Residue Changes in a 63-Residue Minibinder Against an EssD-like Domain Protein

The target is a type VII secretion system protein with an EssD-like domain, from an unclassified Flavobacterium; the chain shown may be one domain of it. Type VII systems export proteins from bacterial cells.

Target sequence: MKKIFYFLFFLISVAMNAQNEPYDFSDLDTREKVISKAKTSSALQRNLLISEEFNGKDEFMNIVYITKEAAEKKLKIEERIIESLNQGKELSIQINPIYKGKSFVPEKIIIQISGDENFTEEILVW

Starting binder sequence: MKILEIKDYKEFKKLAKDYMLSKDYQPDFSIKKYDIKPGPFLYGRIEVKVDGVLFIYEGEIIN

Backbone model:
């Protein structure tokens, strides 16, 4: 009786620690599943690959679904770019979402800036 | 791989979107070069790759 109780308590502790694991979106293997997940959960949000700050349009090919944390990191990178543009720098951007397995959620987004500044940022999503 | 270079932005959007919707593939698209300057205009190159077809647009990116 007591041995079963400690075993169940241990299993609960392991399960609680697993709740702190990184996101796993491997089962979101269709467009509809990703859209549904974003509508019913705070785990994913709709994001413009090229944001409106850069005149990115709300168009089908400009839409990705990423975590809040990834969106916040993307925003910080964009603020750095905007500051450089406000200083009169001429820049070009290349953005590539990189996918893992059959998931419709990017594993990462790679941002490459070239021109008066040159740098690469990697935004891990999951 | 089939490569489709489309000169009209509205046509590019329609064809790439229609093909992506007709396929159950991961969205494999990128924006290769996008001149970001202060002002009301954009100029860029958009590539969308789906199921062995590469759709390319290069030009002004306007509404």
């Amino acid at each position: 009786m007591k041995k079963i109780f400690y075993f169940l308590f241990f299993l609960i502790s392991v399960a609680m620690n697993a709740q702190n694991e990184p996101y796993d979106f491997s089962d979101l293997d269709t467009r509809e599943k990703v859209i549904s997940k974003a509508k019913t959960s705070s785990a994913l949000q709709r994001n413009l690959l090229i944001s409106e700050e850069f005149n990115g349009k709300d168009e089908f090919m400009n839409i990705v679904y990423i975590t809040k944390e990834a969106a916040e990191k993307k925003l910080k990178i964009e603020e750095r770019i905007i500051e450089s543009l406000n200083q009169g720098k001429e820049l070009s951007i290349q953005i590539n979402p990189i996918y893992k397995g059959k998931s419709f959620v990017p594993e990462k987004i790679i941002i490459q800036i070239s021109g008066d500044e040159n740098f690469t940022e990697e935004i891990l999503v999951w | 791989m089939k490569i489709l270079e489309i000169k009209d932005y509205k046509e590019f959007k329609k064809l790439a979107k229609d093909y992506m919707l007709s396929k159950d593939y991961q969205p494999d698209f990128s924006i290769k070069k996008y001149d970001i300057k202060p002002g009301p205009f954009l100029y860029g190159r958009i590539e969308v790759k789906v199921d062995g077809v590469l759709f390319i647009y290069e030009g002004e990116i306007i509404n």

The site on the target is largely nonpolar, with polar residues at its margins. Phe60 and Met61 lie in a helix, Ile82 and Leu85 in another, and Leu49, Ile50 and Phe54 in loops. A strand from Leu91 to Pro97 offers its backbone for pairing. The starting binder lays helix 1 over the target's Phe60 and Met61, where binder Lys13 forms a salt bridge with target Glu59. Its strand 2 and the loop that follows run along the target strand, with backbone hydrogen bonds from binder Ile31, Tyr34 and Ile36.

The effects described here come from computed structures and predictions, not from measurements, and real binding may differ. Each variant is compared with the template, the best design so far, and replaces it only if it is predicted to be better.

The variant Y34N/L42F changes two loop residues of the binder and is predicted to be harmless, with no gain, so the template stays. Tyr34 packs against target Ile50 and Ile93 and pairs with the backbone of Ile93; Asn34 keeps only a backbone hydrogen bond, now to target Ser92. Phe42, like Leu42, rests on target Asn55. The contacts do not show what offsets the loss at position 34.

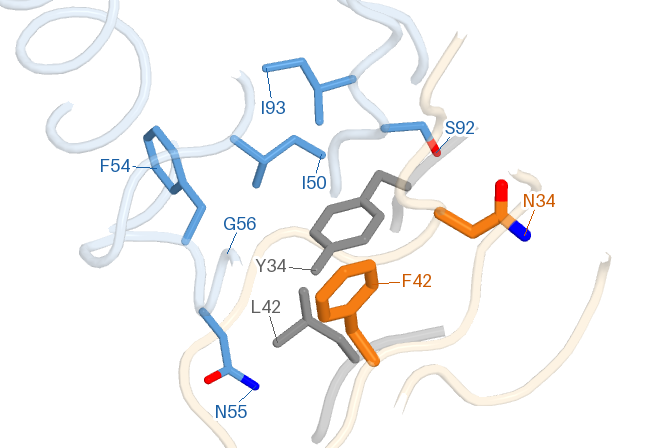
Close-up of Y34N/L42F, with the old side chains gray, the new ones orange and target residues including Ile50, Asn55, Ser92 and Ile93 blue. Throughout, dashed lines are the polar contacts of just the one model drawn; a bond that most other predictions lack is treated as absent in the text.

The variant K32R exchanges one positively charged residue for another on strand 2. The change is predicted to be harmless and is not carried forward. Lys32 lies against target Gln94, whereas Arg32 reaches target Leu49 and Met61 and hydrogen-bonds to the backbone of Met61. In the same model, binder Phe29 loses target Met61 and Pro97, and Ser30 loses its hydrogen bond to target Asn96. These gains and losses may roughly cancel.

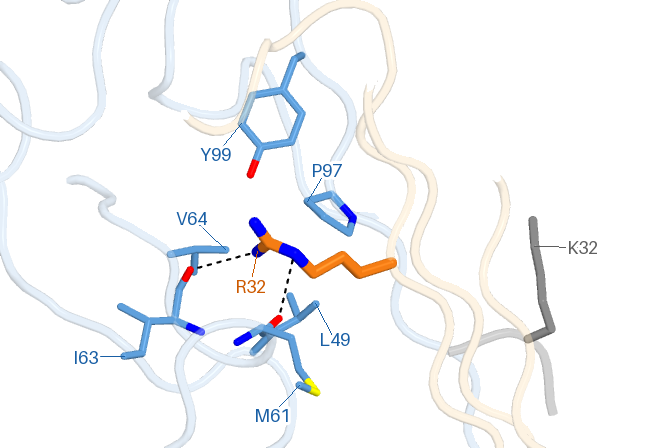
Close-up of K32R, the old binder laid onto the new pose, with target residues including Leu49, Met61 and Pro97.

In Y34L/D35N, two neighboring loop residues change together, and the variant is predicted to be harmless; the template is again kept. Leu34 retains Tyr34's packing on target Ile50 and Ile93 and its backbone pairing with Ile93. Asn35 keeps the hydrogen bond that Asp35 makes to target Ser92. The near-identical contacts are consistent with the flat outcome, and suggest that neither the aromatic ring nor the negative charge is essential here.

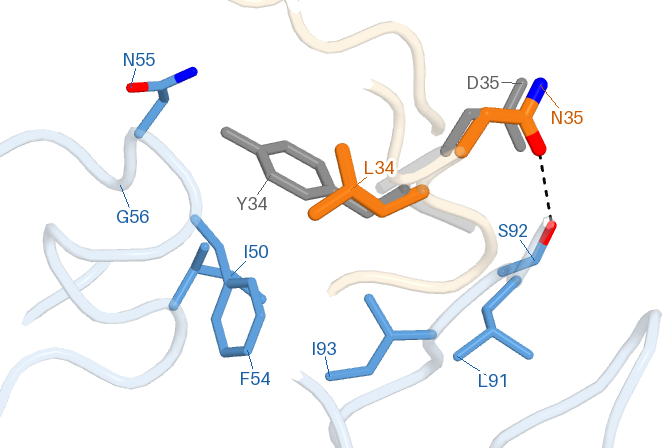
Close-up of Y34L/D35N, with target residues including Ile50, Leu91, Ser92 and Ile93.

The variant K33L replaces a charged residue on strand 2 with a nonpolar one. It is predicted to be strongly helpful and becomes the template. Lys33 only grazes target Ser92 and Ile93, but Leu33 packs against target Ile50 and Ile93 and pairs with the backbone of Ile93. Binder Tyr34 gives up its own packing on those two residues. Leucine probably suits this nonpolar patch better than a charged lysine does.

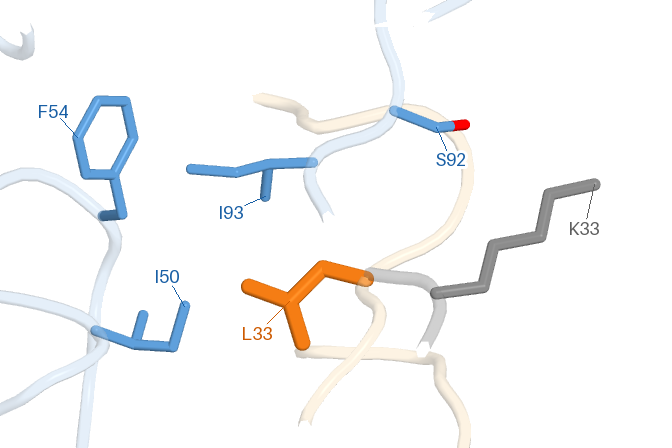
Close-up of K33L, with target residues Ile50, Phe54, Ser92 and Ile93.

On helix 1, the variant A16K puts a long, charged side chain in place of a small one, and is predicted to be strongly harmful. The template is unchanged. Ala16 has no steady target contact at this stage, while Lys16 lies against target Met61, so the variant gains a contact and still fares badly. The positive charge may be poorly placed beside nonpolar Met61, though the contacts alone do not settle the matter.

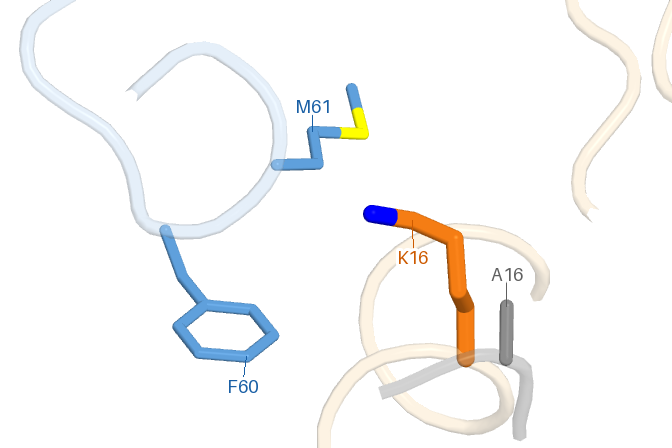
Close-up of A16K, with target residues Phe60 and Met61.

The variant I36L/P38L alters two positions in the loop after strand 2. It is predicted to be helpful, and both changes enter the template. Leu36 keeps Ile36's packing on target Phe54, Leu85 and Ile93 and its backbone pairing with Leu91, losing only the side-chain contact with Leu91. Pro38 touches nothing steadily, but Leu38 packs on target Phe54, Ile82 and Leu85. This added nonpolar contact may contribute to the benefit, although the two changes are not tested apart.

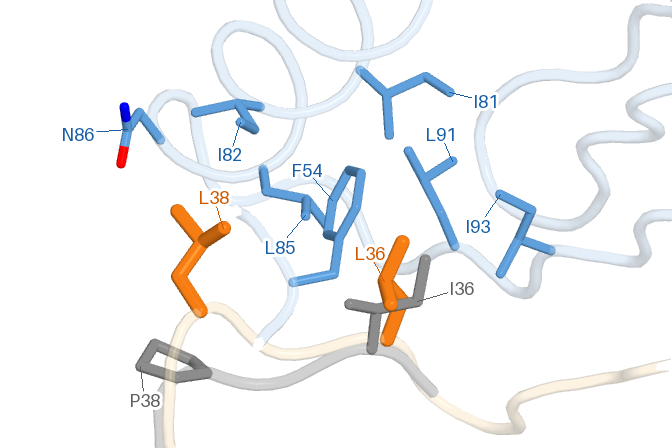
Close-up of I36L/P38L, with target residues including Phe54, Ile82, Leu85 and Ile93.

The variant K23N/F29P joins a change in the loop after helix 1 to one on strand 2. Together they are predicted to be helpful and are carried forward. Position 23 has no steady target contact before or after. Phe29 packs on target Leu49, Phe60, Met61 and Pro97 and makes a backbone hydrogen bond to Asn96; Pro29 keeps only Met61 and Pro97. The contacts therefore do not explain the gain, and neither change can be credited alone.

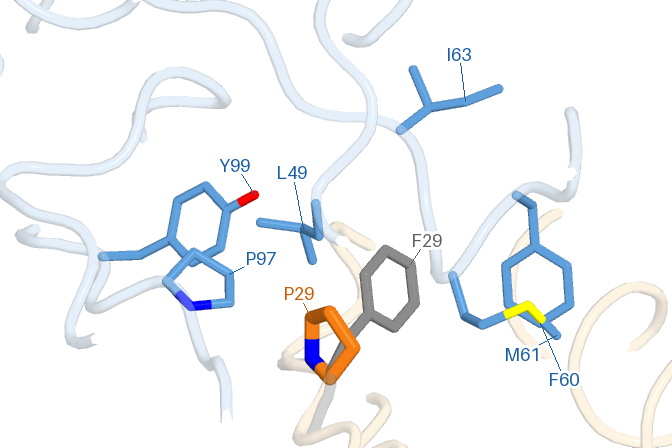
Close-up of F29P, with target residues including Leu49, Phe60, Met61 and Pro97.

With S30R/L42A, a strand residue becomes large and charged and a loop residue becomes small. The variant is predicted to be strongly harmful and is dropped. Ser30 hydrogen-bonds to target Gln94, a link that Arg30 replaces with packing on Asn96. Leu42 rests on target Asn55, which Ala42 no longer contacts, probably because its side chain is too short. Binder Asp24 also loses its hydrogen bond to the backbone of target Arg31. The share of each change is unknown.

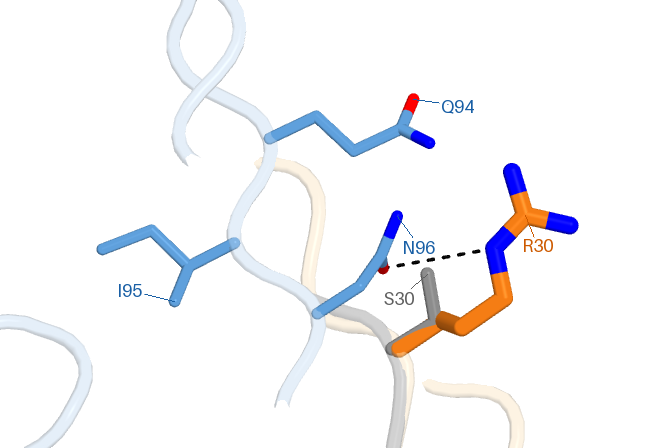
Close-up of S30R, with target residues Gln94, Ile95 and Asn96.

The variant I31L/N63T pairs a subtle change on strand 2 with one at the last residue of the binder, and is predicted to be harmful, so the template stands. Ile31 packs on target Leu49, Ile50, Met61 and Asn62. Leu31 holds all of these except Met61, adds Ile95, and keeps the backbone pairing with Ile95. Position 63 has at most a marginal contact with target Lys57. The different shape of leucine may fit less well, but the changes are not separated.

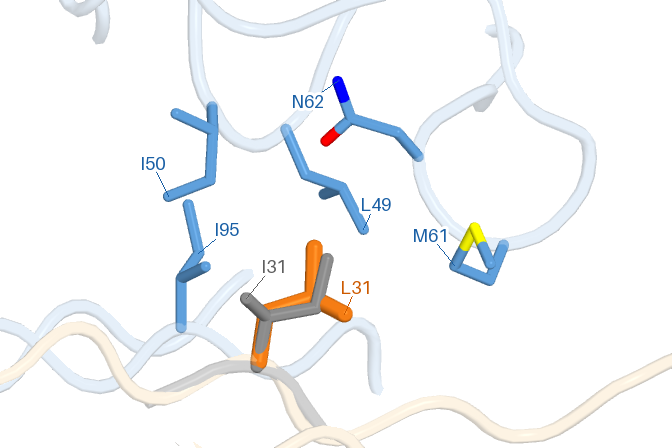
Close-up of I31L, with target residues Leu49, Ile50, Met61, Asn62 and Ile95.

The variant I31Y places an aromatic residue at the same position, this time alone, and is predicted to be strongly harmful. The template keeps Ile31. Tyr31 still packs on target Leu49 and Ile50 and pairs with the backbone of Ile95, but loses Met61 and Asn62. Binder Ala16 also loses target Phe60, and Pro29 loses Met61. The larger tyrosine is probably too bulky for this spot.

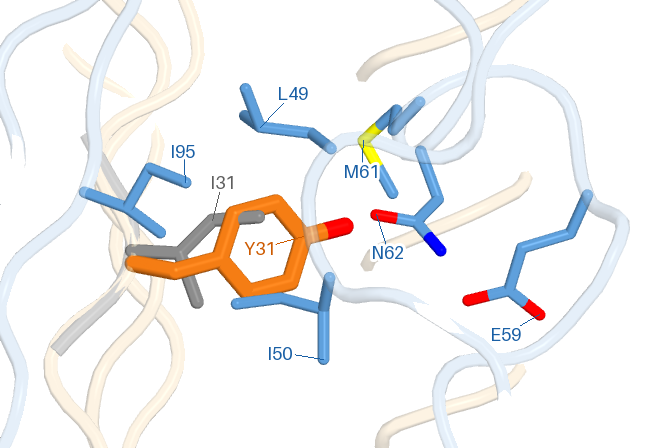
Close-up of I31Y, with target residues including Leu49, Ile50, Met61 and Asn62.

In Y25L/P27F, two residues of the loop between helix 1 and strand 2 change. The variant is predicted to be harmful and is not adopted. Leu25 makes the same backbone hydrogen bond to target Arg31 as Tyr25. Phe27 keeps Pro27's packing on target Phe60 and adds Met61. Nothing in these contacts accounts for the poorer result.

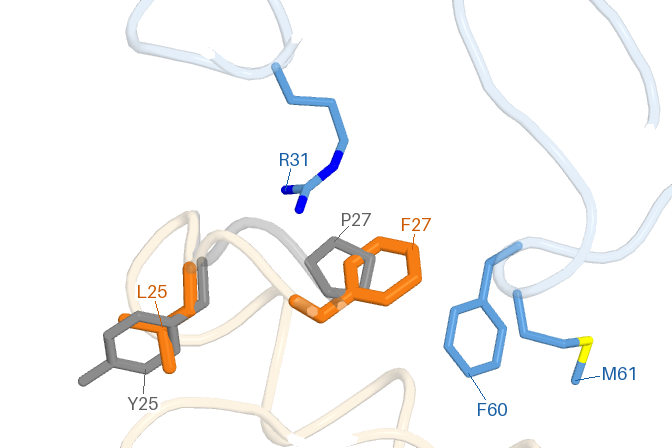
Close-up of Y25L/P27F, with target residues Arg31, Phe60 and Met61.

The variant K32R/L38E combines a strand change with a charged residue in the following loop, and is predicted to be harmful; the template remains. Arg32 packs on target Gln94 as Lys32 does, and adds a hydrogen bond to it. Glu38 loses all of Leu38's packing on target Phe54, Ile82 and Leu85. A negative charge is likely to suit that nonpolar pocket poorly. K32R alone is predicted to be harmless in the starting design, which points toward L38E without proving it.

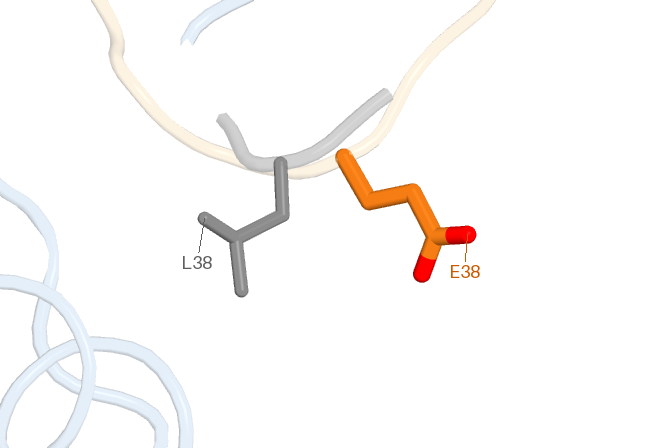
Close-up of L38E, the old binder laid onto the new pose, with no target residue close enough to be drawn.

The variant L33A/L42V trims two nonpolar side chains, one on strand 2 and one in the loop beyond it. It is predicted to be strongly harmful and is set aside. Ala33 preserves the backbone pairing with target Ile93 but loses Leu33's packing on Ile50 and Ile93. Val42 loses target Asn55. The smaller side chains probably leave less nonpolar contact, though the two losses cannot be weighed separately.

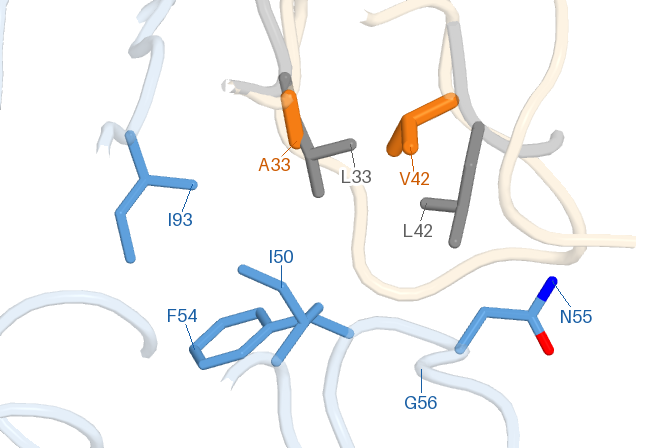
Close-up of L33A/L42V, with target residues including Ile50, Asn55 and Ile93.

The variant I31F/D35G brings a larger ring to strand 2 and removes a side chain from the loop. The pair is predicted to be strongly harmful, and the template is retained. Phe31 keeps every target contact of Ile31 and adds Ile95, while Gly35 gains a backbone pairing with target Leu91. However, binder Leu38 loses target Phe54 and Ile82. That loss may matter, but the contacts do not show which change causes it.

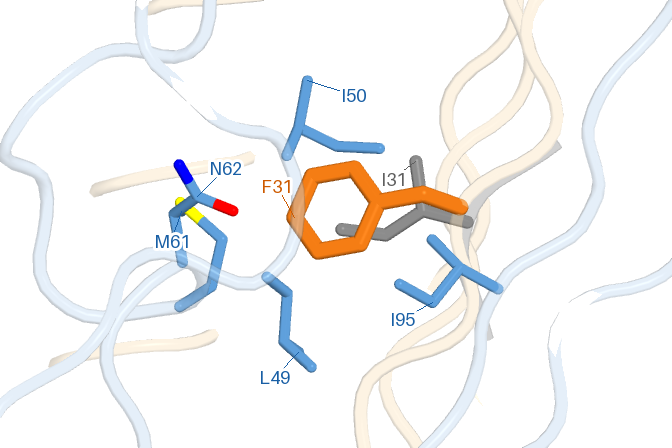
Close-up of I31F, with target residues Leu49, Ile50, Met61, Asn62 and Ile95.

The variant K13E/P29N reverses a charge on helix 1 and introduces a polar residue on strand 2; it is predicted to be strongly harmful and goes no further. Lys13 forms a salt bridge with target Glu59, whereas Glu13 sets a like charge close to it, which is probably repulsive. Asn29 exchanges Pro29's packing on target Met61 and Pro97 for a hydrogen bond to the backbone of Met61. The result belongs to the pair.

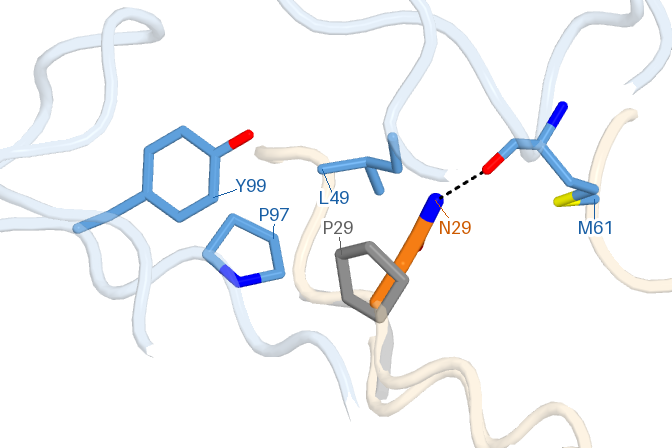
Close-up of P29N, with target residues Leu49, Met61, Pro97 and Tyr99.

The variant F12Y/G39M modifies helix 1 and the loop after strand 2, and is predicted to be strongly harmful, leaving the template as it was. Tyr12 packs on target Met61, which Phe12 barely reaches, and Met39 makes a backbone hydrogen bond to target Asn55. Elsewhere, binder Ala16 loses target Phe60, Met20 loses Arg31 and Pro29 loses Met61. These losses may outweigh the local gains, but their cause is not isolated.

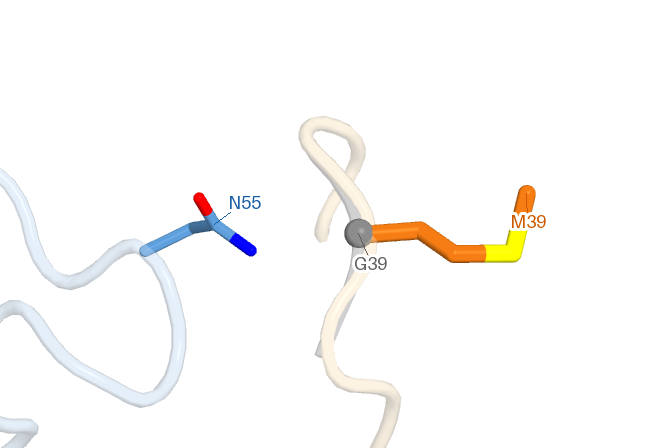
Close-up of G39M, with target residue Asn55.

The variant K13W exchanges the charged Lys13 of helix 1 for a large aromatic residue. Tested alone, it is predicted to be strongly harmful, and the template keeps Lys13. Trp13 still packs on target Glu59 and Met61 but, being uncharged, cannot form the salt bridge with Glu59. Binder Asp24 also loses its hydrogen bond to the backbone of target Arg31. The missing charge pairing is a likely part of the cost.

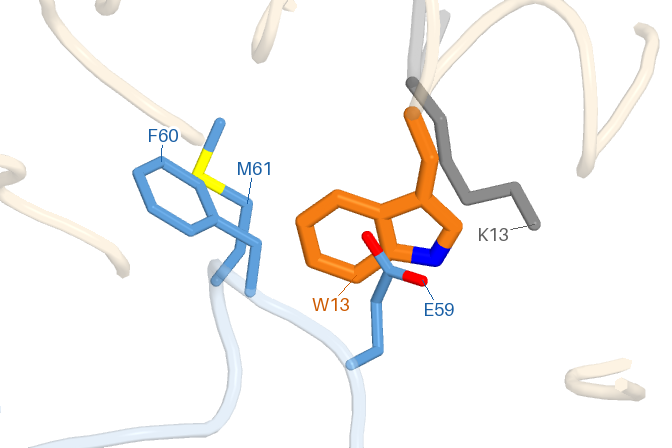
Close-up of K13W, with target residues Glu59, Phe60 and Met61.

The best design is thus the template carrying K23N, F29P, K33L, I36L and P38L, which is predicted to be strongly helpful relative to the starting binder.

Final binder sequence: MKILEIKDYKEFKKLAKDYMLSNDYQPDPSIKLYDLKLGPFLYGRIEVKVDGVLFIYEGEIIN

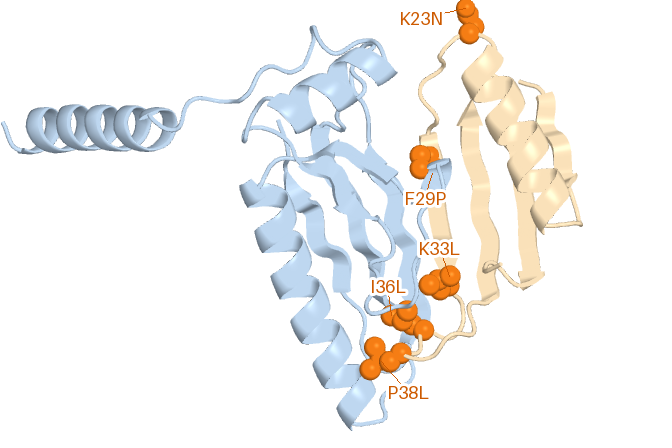
The whole final complex, with the target pale blue, the binder pale orange and the side chains that differ from the start shown as orange spheres.

Taken together, the predictions favor a binder that pairs its strand 2 with the target strand and fills the nonpolar surface beside it. Position 33 wants a nonpolar side chain large enough to reach target Ile50 and Ile93: leucine is better than lysine, and the variant containing alanine fares badly. Position 31 favors isoleucine, since tyrosine alone is harmful and the variants with leucine or phenylalanine also lose, though each of those carries a second change. Leucines at positions 36 and 38 suit target Phe54 and Leu85, and a charge at 38 is best avoided, with the caution that neither position is tested alone.

On helix 1, position 13 favors a positive charge facing target Glu59, and position 16 favors a small residue over lysine. Proline at 29 is supported only in combination, and its benefit is unexplained. Position 32 accepts lysine or arginine in the starting design, and positions 34 and 35 tolerate some substitution there. Keeping leucine at 42 and serine at 30 is the cautious choice, because the evidence against their replacements comes from paired changes. A final lesson is that added contacts alone are a poor guide: several variants gain them and are still predicted to be harmful.